The target is an Hpt domain-containing protein from bacteria.

Target sequence: MTGDGLSSPVDLSYLQEYTDGDTEMIASLLDVFRETVSESLEVLKSAIQDPSMASWKSAAHKLKGAAGYVGATHMKALCDTAQNMDEGTLEEKQARFNEILYSYERVTLFLKERKL

Starting nanobody, numbered sequentially along the chain: QVQLVESGGALVQPGGSLRLSCAASGFTFDPFLVRWYRQAPGKEREWVAGMVPRTGLTSYEDSVKGRFTISRDDARNTVYLQMNSLKPEDTAVYYCNVLSDTEYWGQGTQVTVSS

Computed backbone of the complex, before any changes:
Amino acid sequence: MTGDGLSSPVDLSYLQEYTDGDTEMIASLLDVFRETVSESLEVLKSAIQDPSMASWKSAAHKLKGAAGYVGATHMKALCDTAQNMDEGTLEEKQARFNEILYSYERVTLFLKERKL
Amino acid sequence: QVQLVESGGALVQPGGSLRLSCAASGFTFDPFLVRWYRQAPGKEREWVAGMVPRTGLTSYEDSVKGRFTISRDDARNTVYLQMNSLKPEDTAVYYCNVLSDTEYWGQGTQVTVSS
């Protein structure tokens, strides 16, 4: 089951449980999440043209970690797929990047709607 | 492969100090939440301290505030728990924990505070 049609793009209960409900820590982690994703998406996008998979895998790993701790399980799964690519055509990498970008846009909208 | 390895646990007298280390491989601690937990014999694992490395935000369980300090060394990809004014109640196995794509745990390091 994908996370976007039948469930929230973010499950904040992971963050709430992990931080023991500490609002300041939650806000800090969400700020770090947005910063990390923004930086890593730029790297992932640049890596599409790079025949070496090193930058691609590194960026995908950071994206997966960030998506994981905010409870964005669908985004995390897409990042995991990208991280596990041992090779990829430009078209394959572009498709993986677009999926991740779209999933992040859904997460961003969800957070904005909740004033987070 | 993500691995966390704790070290620095020892037998110390009450009032003594120890510095625990948690070394990471397969990822960097920034930006992930890092926590220390401890488990005394026959008890459930309990949270001790946490840190958001990028912002430097820290949080501590009440019984350790002022005695324990969590810090990091980016060059060594290591997080530390400085434990001062140790009490017999601090006797436990101490675990490093990181929340990334999932929760990762180290194997633990034994701290024993005994006269």

Every structure and binding effect here comes from computer prediction, with nothing measured.

## Round 1: Positions 52 and 57

What do V52F and L57R do in the nanobody's CDR2 loop?

Prediction: The variant is less likely to bind, by the model. V52 rests against the target's M25 and L29, and L57 against its E24 and M25. With both replaced, no reliable pose emerges. Extra bulk or a charge beside methionine could be responsible, but their effects can't be separated.

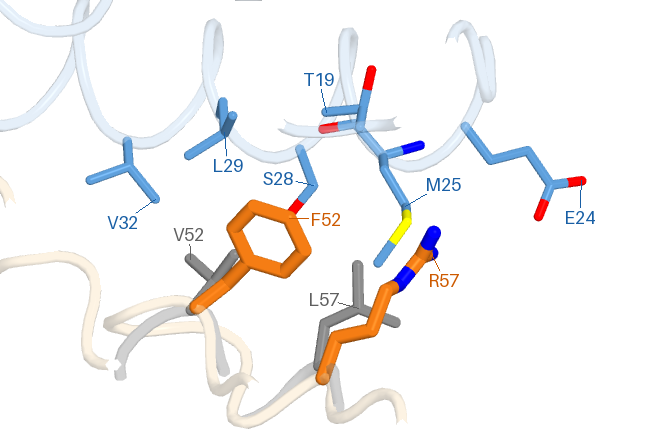
V52F and L57R near target E24, M25 and L29, with old side chains gray, new ones orange and target residues blue. The close-ups each come from a single predicted structure, whose polar contacts are dashed; only those that persist from model to model count as bonds in the text.

## Round 2: Position 33

Can CDR1 take the smaller side chain of L33V?

Prediction: The model finds binding less likely. L33 touches target Y18 and L29, whereas the valine variant has no dependable placement. Valine, one carbon shorter, may fail to span that hydrophobic patch.

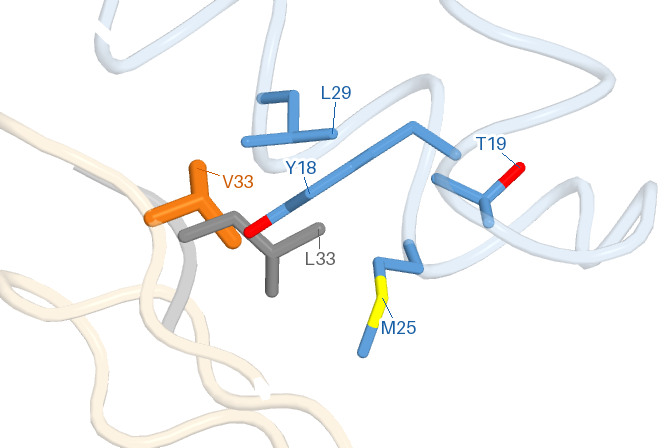
L33V beside target Y18 and L29.

## Round 3: Position 32

What happens when F32Y adds a hydroxyl in CDR1?

Prediction: Binding becomes more likely in the model, and this is now the working design. F32 lies against target G65 and Y69. Tyrosine keeps G65, gives up Y69 and hydrogen-bonds to target H61, a polar link that may account for the gain.

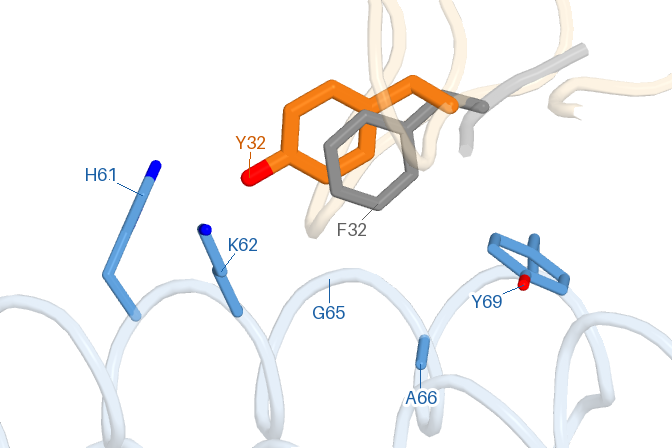
F32Y with target H61, G65 and Y69.

## Round 4: Positions 53, 55 and 99

How do P53R and T55W in CDR2 fare with L99Y in CDR3?

Prediction: By the model, this combination is far less likely to bind. In the working design, P53 grazes target L29 and V32, T55 hydrogen-bonds to target S28, and L99 meets target Y18 and Y69. All three replacements are larger, so crowding is plausible, but no trustworthy pose is available to show it.

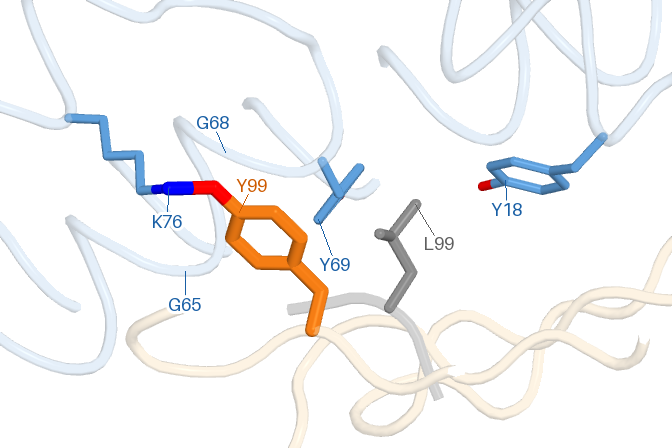
L99Y near target Y18 and Y69.

## Round 5: Positions 29, 32 and 57

What follows from F29D and Y32F in CDR1, plus L57A in CDR2?

Prediction: The variant is more likely to bind, by the model, and all three replacements carry forward. F29 had no stable contact, but D29 hydrogen-bonds to target H61, the former partner of Y32. The restored F32 covers target V32, G65, A66 and Y69. A57 only brushes target M25 and S28, where leucine packed against both and E24.

Elsewhere, binder S59 gains contact with target D22, while binder D101 loses its links to target K64 and K76. Dividing the polar and hydrophobic jobs between D29 and F32 may outweigh those losses.

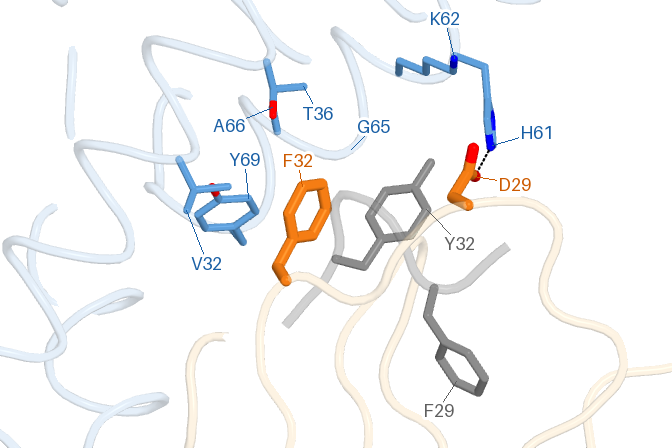
Y32F and F29D with target V32, H61, G65, A66 and Y69.

## Round 6: Positions 32 and 54

What is the effect of F32L together with R54E in CDR2?

Prediction: The modelled chance of binding falls. L32 keeps target V32 and Y69 but misses G65 and A66, small residues that suit a flat ring. E54 still touches target V32, but arginine's salt bridge to target E35 gives way to two neighboring negative charges. Binder L33 also loses target L29. Either replacement could be costly.

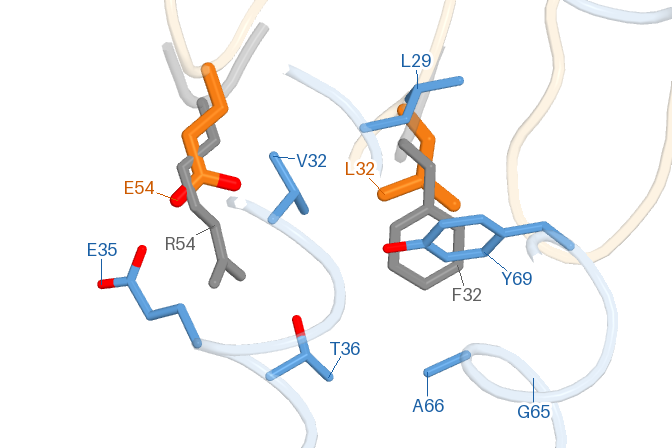
F32L and R54E with target V32, E35, G65, A66 and Y69.

## Round 7: Positions 29, 32 and 52

How does the nanobody respond to D29S, F32N and V52F?

Prediction: It is much less likely to bind, according to the model, which can't settle on a pose. The replacements remove the carboxylate that bonds to target H61, swap the broadly packed F32 ring for a small amide, and add bulk against target M25, S28 and L29. V52F has now appeared in two setbacks, though never alone.

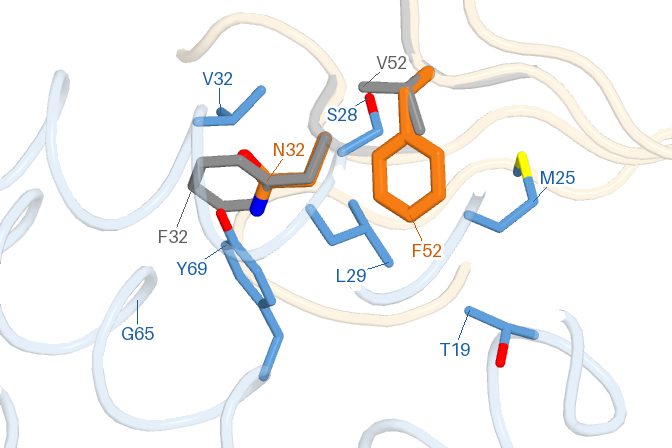
V52F and F32N laid onto the earlier design's pose, near target M25, L29, G65 and Y69.

## Round 8: Position 57

What does A57L do by returning leucine to CDR2?

Prediction: The model rates binding more likely, so leucine stays. Alanine's faint touch on target M25 and S28 becomes full packing against E24, M25 and S28, although binder L33 loses target L29. The longer side chain probably covers this helix better. The working design now differs from the start only by F29D, which credits that replacement with the progress so far.

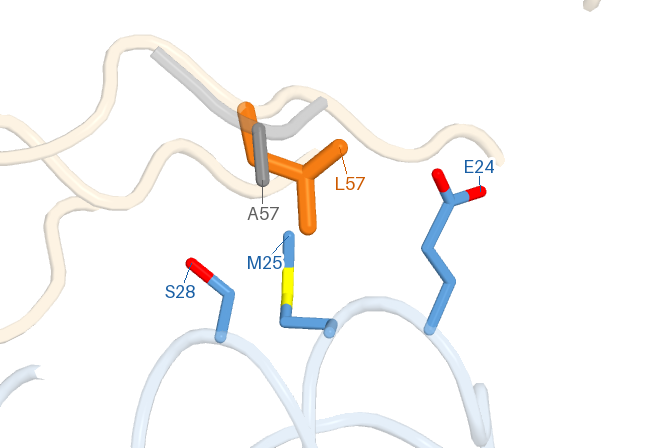
A57L against target E24, M25 and S28.

## Round 9: Positions 33, 35 and 99

What comes of L33E and R35F in CDR1, combined with L99Y?

Prediction: Binding is far less likely by the model, and no credible pose appears. All three original residues touch target Y18. L33 also meets target M25, L99 meets Y69, and R35 hydrogen-bonds to the Y18 backbone. Phenylalanine can't supply that bond, and glutamate brings charge to a greasy patch, so several causes are possible.

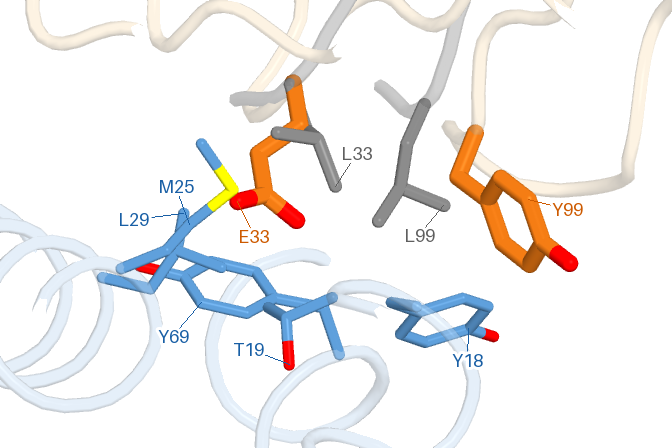
L99Y and L33E laid onto the earlier design's pose, near target Y18, M25 and Y69.

## Round 10: Positions 54 and 99

Where do R54H and L99K take the design?

Prediction: The model makes this pair far less likely to bind and offers no firm placement. R54 packs on target V32, forms salt bridges with E35 and E39, and hydrogen-bonds to T36. Histidine, shorter and mostly neutral, probably can't match that. Lysine, meanwhile, puts a charge where L99 meets the target's two tyrosines.

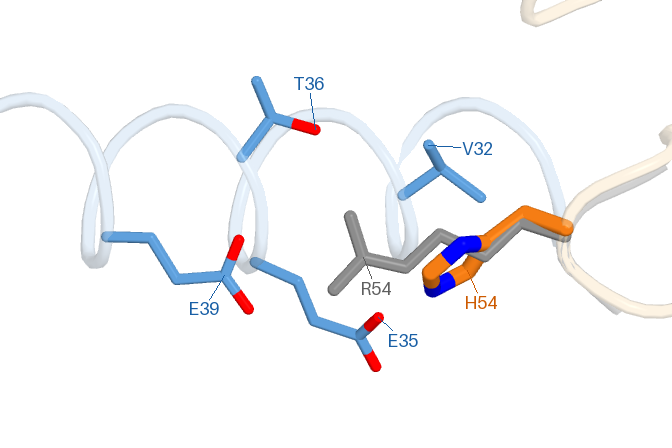
R54H laid onto the earlier design's pose, near target V32, E35, T36 and E39.

## Round 11: Position 33

Does it matter that L33I moves a branch in this CDR1 side chain?

Prediction: Yes, the variant is less likely to bind in the model. Leucine touches target Y18 and M25, while isoleucine touches M25 and L29. The two are the same size, so shape and the lost Y18 contact are the likely explanation. Valine, which also branches near the backbone, fell short too.

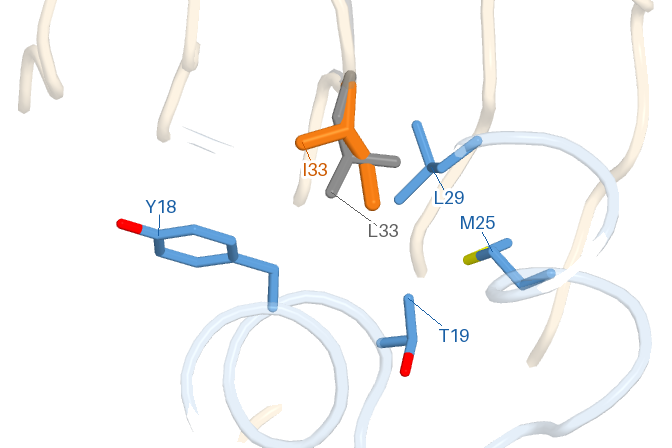
L33I among target Y18, M25 and L29.

## Round 12: Position 59

How does an aromatic ring in CDR2, S59F, affect things?

Prediction: The modelled likelihood of binding drops sharply. Both side chains touch target D22 and M25, but only serine hydrogen-bonds to D22. Binder F32 gains target T36, apparently too little to offset a bulky nonpolar ring beside a charged loop residue.

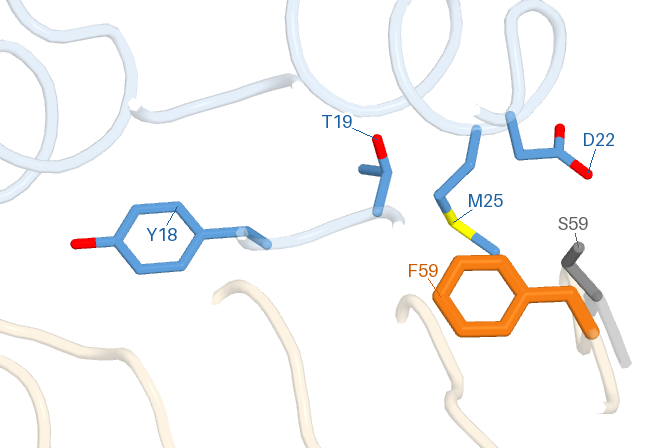
S59F beside target D22 and M25.

## Round 13: Positions 35, 54 and 55

What results from combining R35A, R54K and T55Y?

Prediction: This nanobody is much less likely to bind, by the model. A35 loses arginine's packing and backbone bond with target Y18. K54 keeps target V32 and the E35 salt bridge but drops E39 and T36. Y55 trades the hydrogen bond to target S28 for one to E35, and lies against target S28, D31 and V32.

Nearby, binder F32 exchanges target G65 for T36, binder L33 gains target L29, and binder V52 loses target M25. The new contacts don't seem to make up for the lost ones.

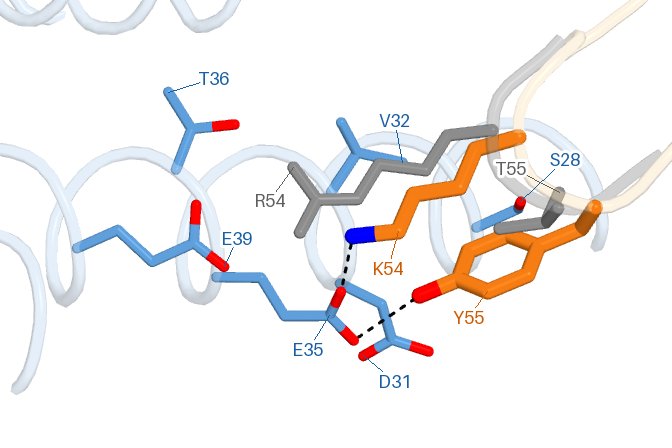
R54K and T55Y with target S28, D31, V32, E35 and E39.

## Round 14: Positions 29, 33 and 99

How do D29E, L33M and L99G work together?

Prediction: By the model, binding becomes far less likely. E29 rests on target H61 and K62 without aspartate's hydrogen bond. M33 keeps target M25 but loses Y18, and G99 also loses Y18 while scarcely reaching Y69. Binder F32 gains target T36. Stripping two partners from Y18 is a plausible cause, though no replacement is isolated.

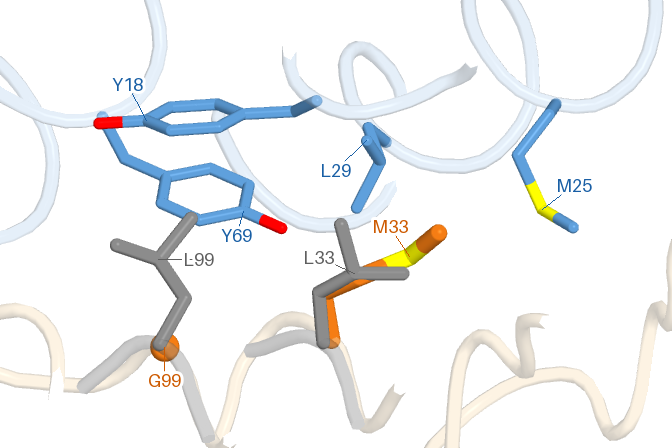
L33M and L99G near target Y18, M25 and Y69.

## Round 15: Positions 30 and 99

What changes with D30E in CDR1 and L99F in CDR3?

Prediction: This variant is more likely to bind, by the model, and becomes the working design. Neither residue at position 30 makes a lasting contact. F99 keeps target Y18 and Y69 and adds G68, suggesting that a ring fills this aromatic site better, although L99F is not tried alone.

Binder D29, F32 and L33 also pick up target K62, T36 and L29, respectively, while binder R35 loses its bond to the Y18 backbone.

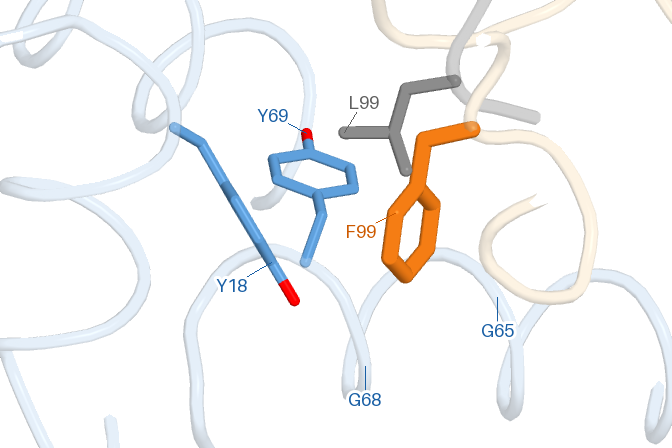
L99F with target Y18, G68 and Y69.

## Round 16: Position 32

Can the ring of F32H do the same job in CDR1?

Prediction: No, the model considers binding far less likely. Phenylalanine reaches target V32, T36, G65, A66 and Y69, while histidine retains only Y69. Binder D29 also loses target K62. A smaller, more polar ring appears poorly suited to this mostly nonpolar surface.

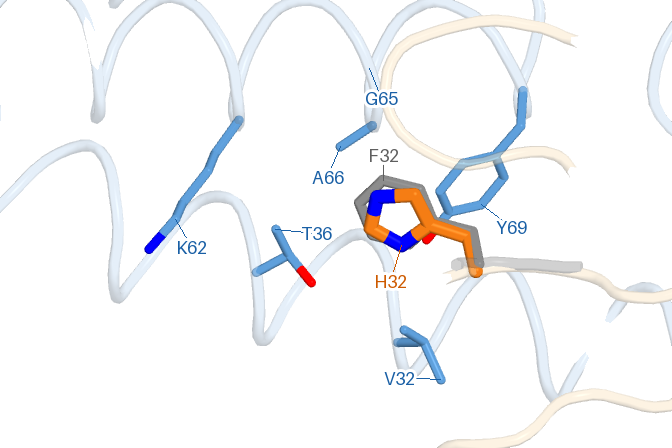
F32H with target V32, T36, G65, A66 and Y69.

## Round 17: Position 59

What about S59Y, which puts a hydroxyl-bearing ring in CDR2?

Prediction: The variant is far less likely to bind, by the model. Like phenylalanine, tyrosine touches target D22 and M25 without serine's hydrogen bond, and binder D29 loses target K62. The hydroxyl probably needs to sit close to the backbone to pair with D22.

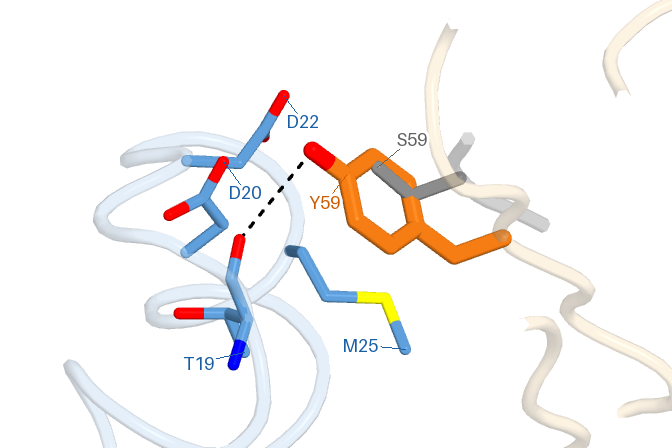
S59Y beside target D22 and M25.

## What this target wants

The best design comes from round 15 and carries F29D, D30E and L99F. By the model, it is far more likely to bind than the start, and its interface is predicted with confidence.

Final nanobody: QVQLVESGGALVQPGGSLRLSCAASGFTDEPFLVRWYRQAPGKEREWVAGMVPRTGLTSYEDSVKGRFTISRDDARNTVYLQMNSLKPEDTAVYYCNVFSDTEYWGQGTQVTVSS

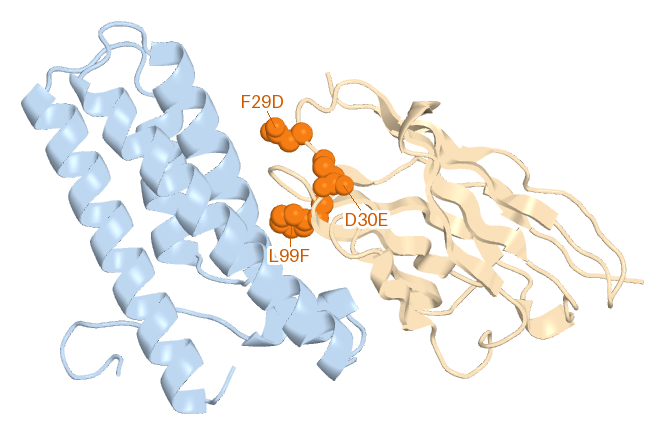
The final complex, with the target pale blue, the binder pale orange and side chains that differ from the start as orange spheres.

The predictions favor a hydrophobic center with closely matched shapes. Binder F32 spreads across target V32, T36, G65, A66 and Y69, while L33, R35 and F99 gather around target Y18. Framework W47 hydrogen-bonds to that tyrosine's backbone. Binder V52 and L57 cover target M25, with leucine preferred over alanine at 57.

Around this center, they favor specific polar partners: binder D29 near target H61 and K62, R54 facing target E35, T55 bonding to target S28, and a small serine at 59 for target D22.

The clearest replacements to avoid are valine or isoleucine at binder position 33, histidine at 32, and phenylalanine or tyrosine at 59, since each lowers the predicted chance of binding on its own. Bulk at 52 or 55, loss of either R35 or R54, and tyrosine, lysine or glycine at 99 also look unfavorable, though that evidence comes only from combinations.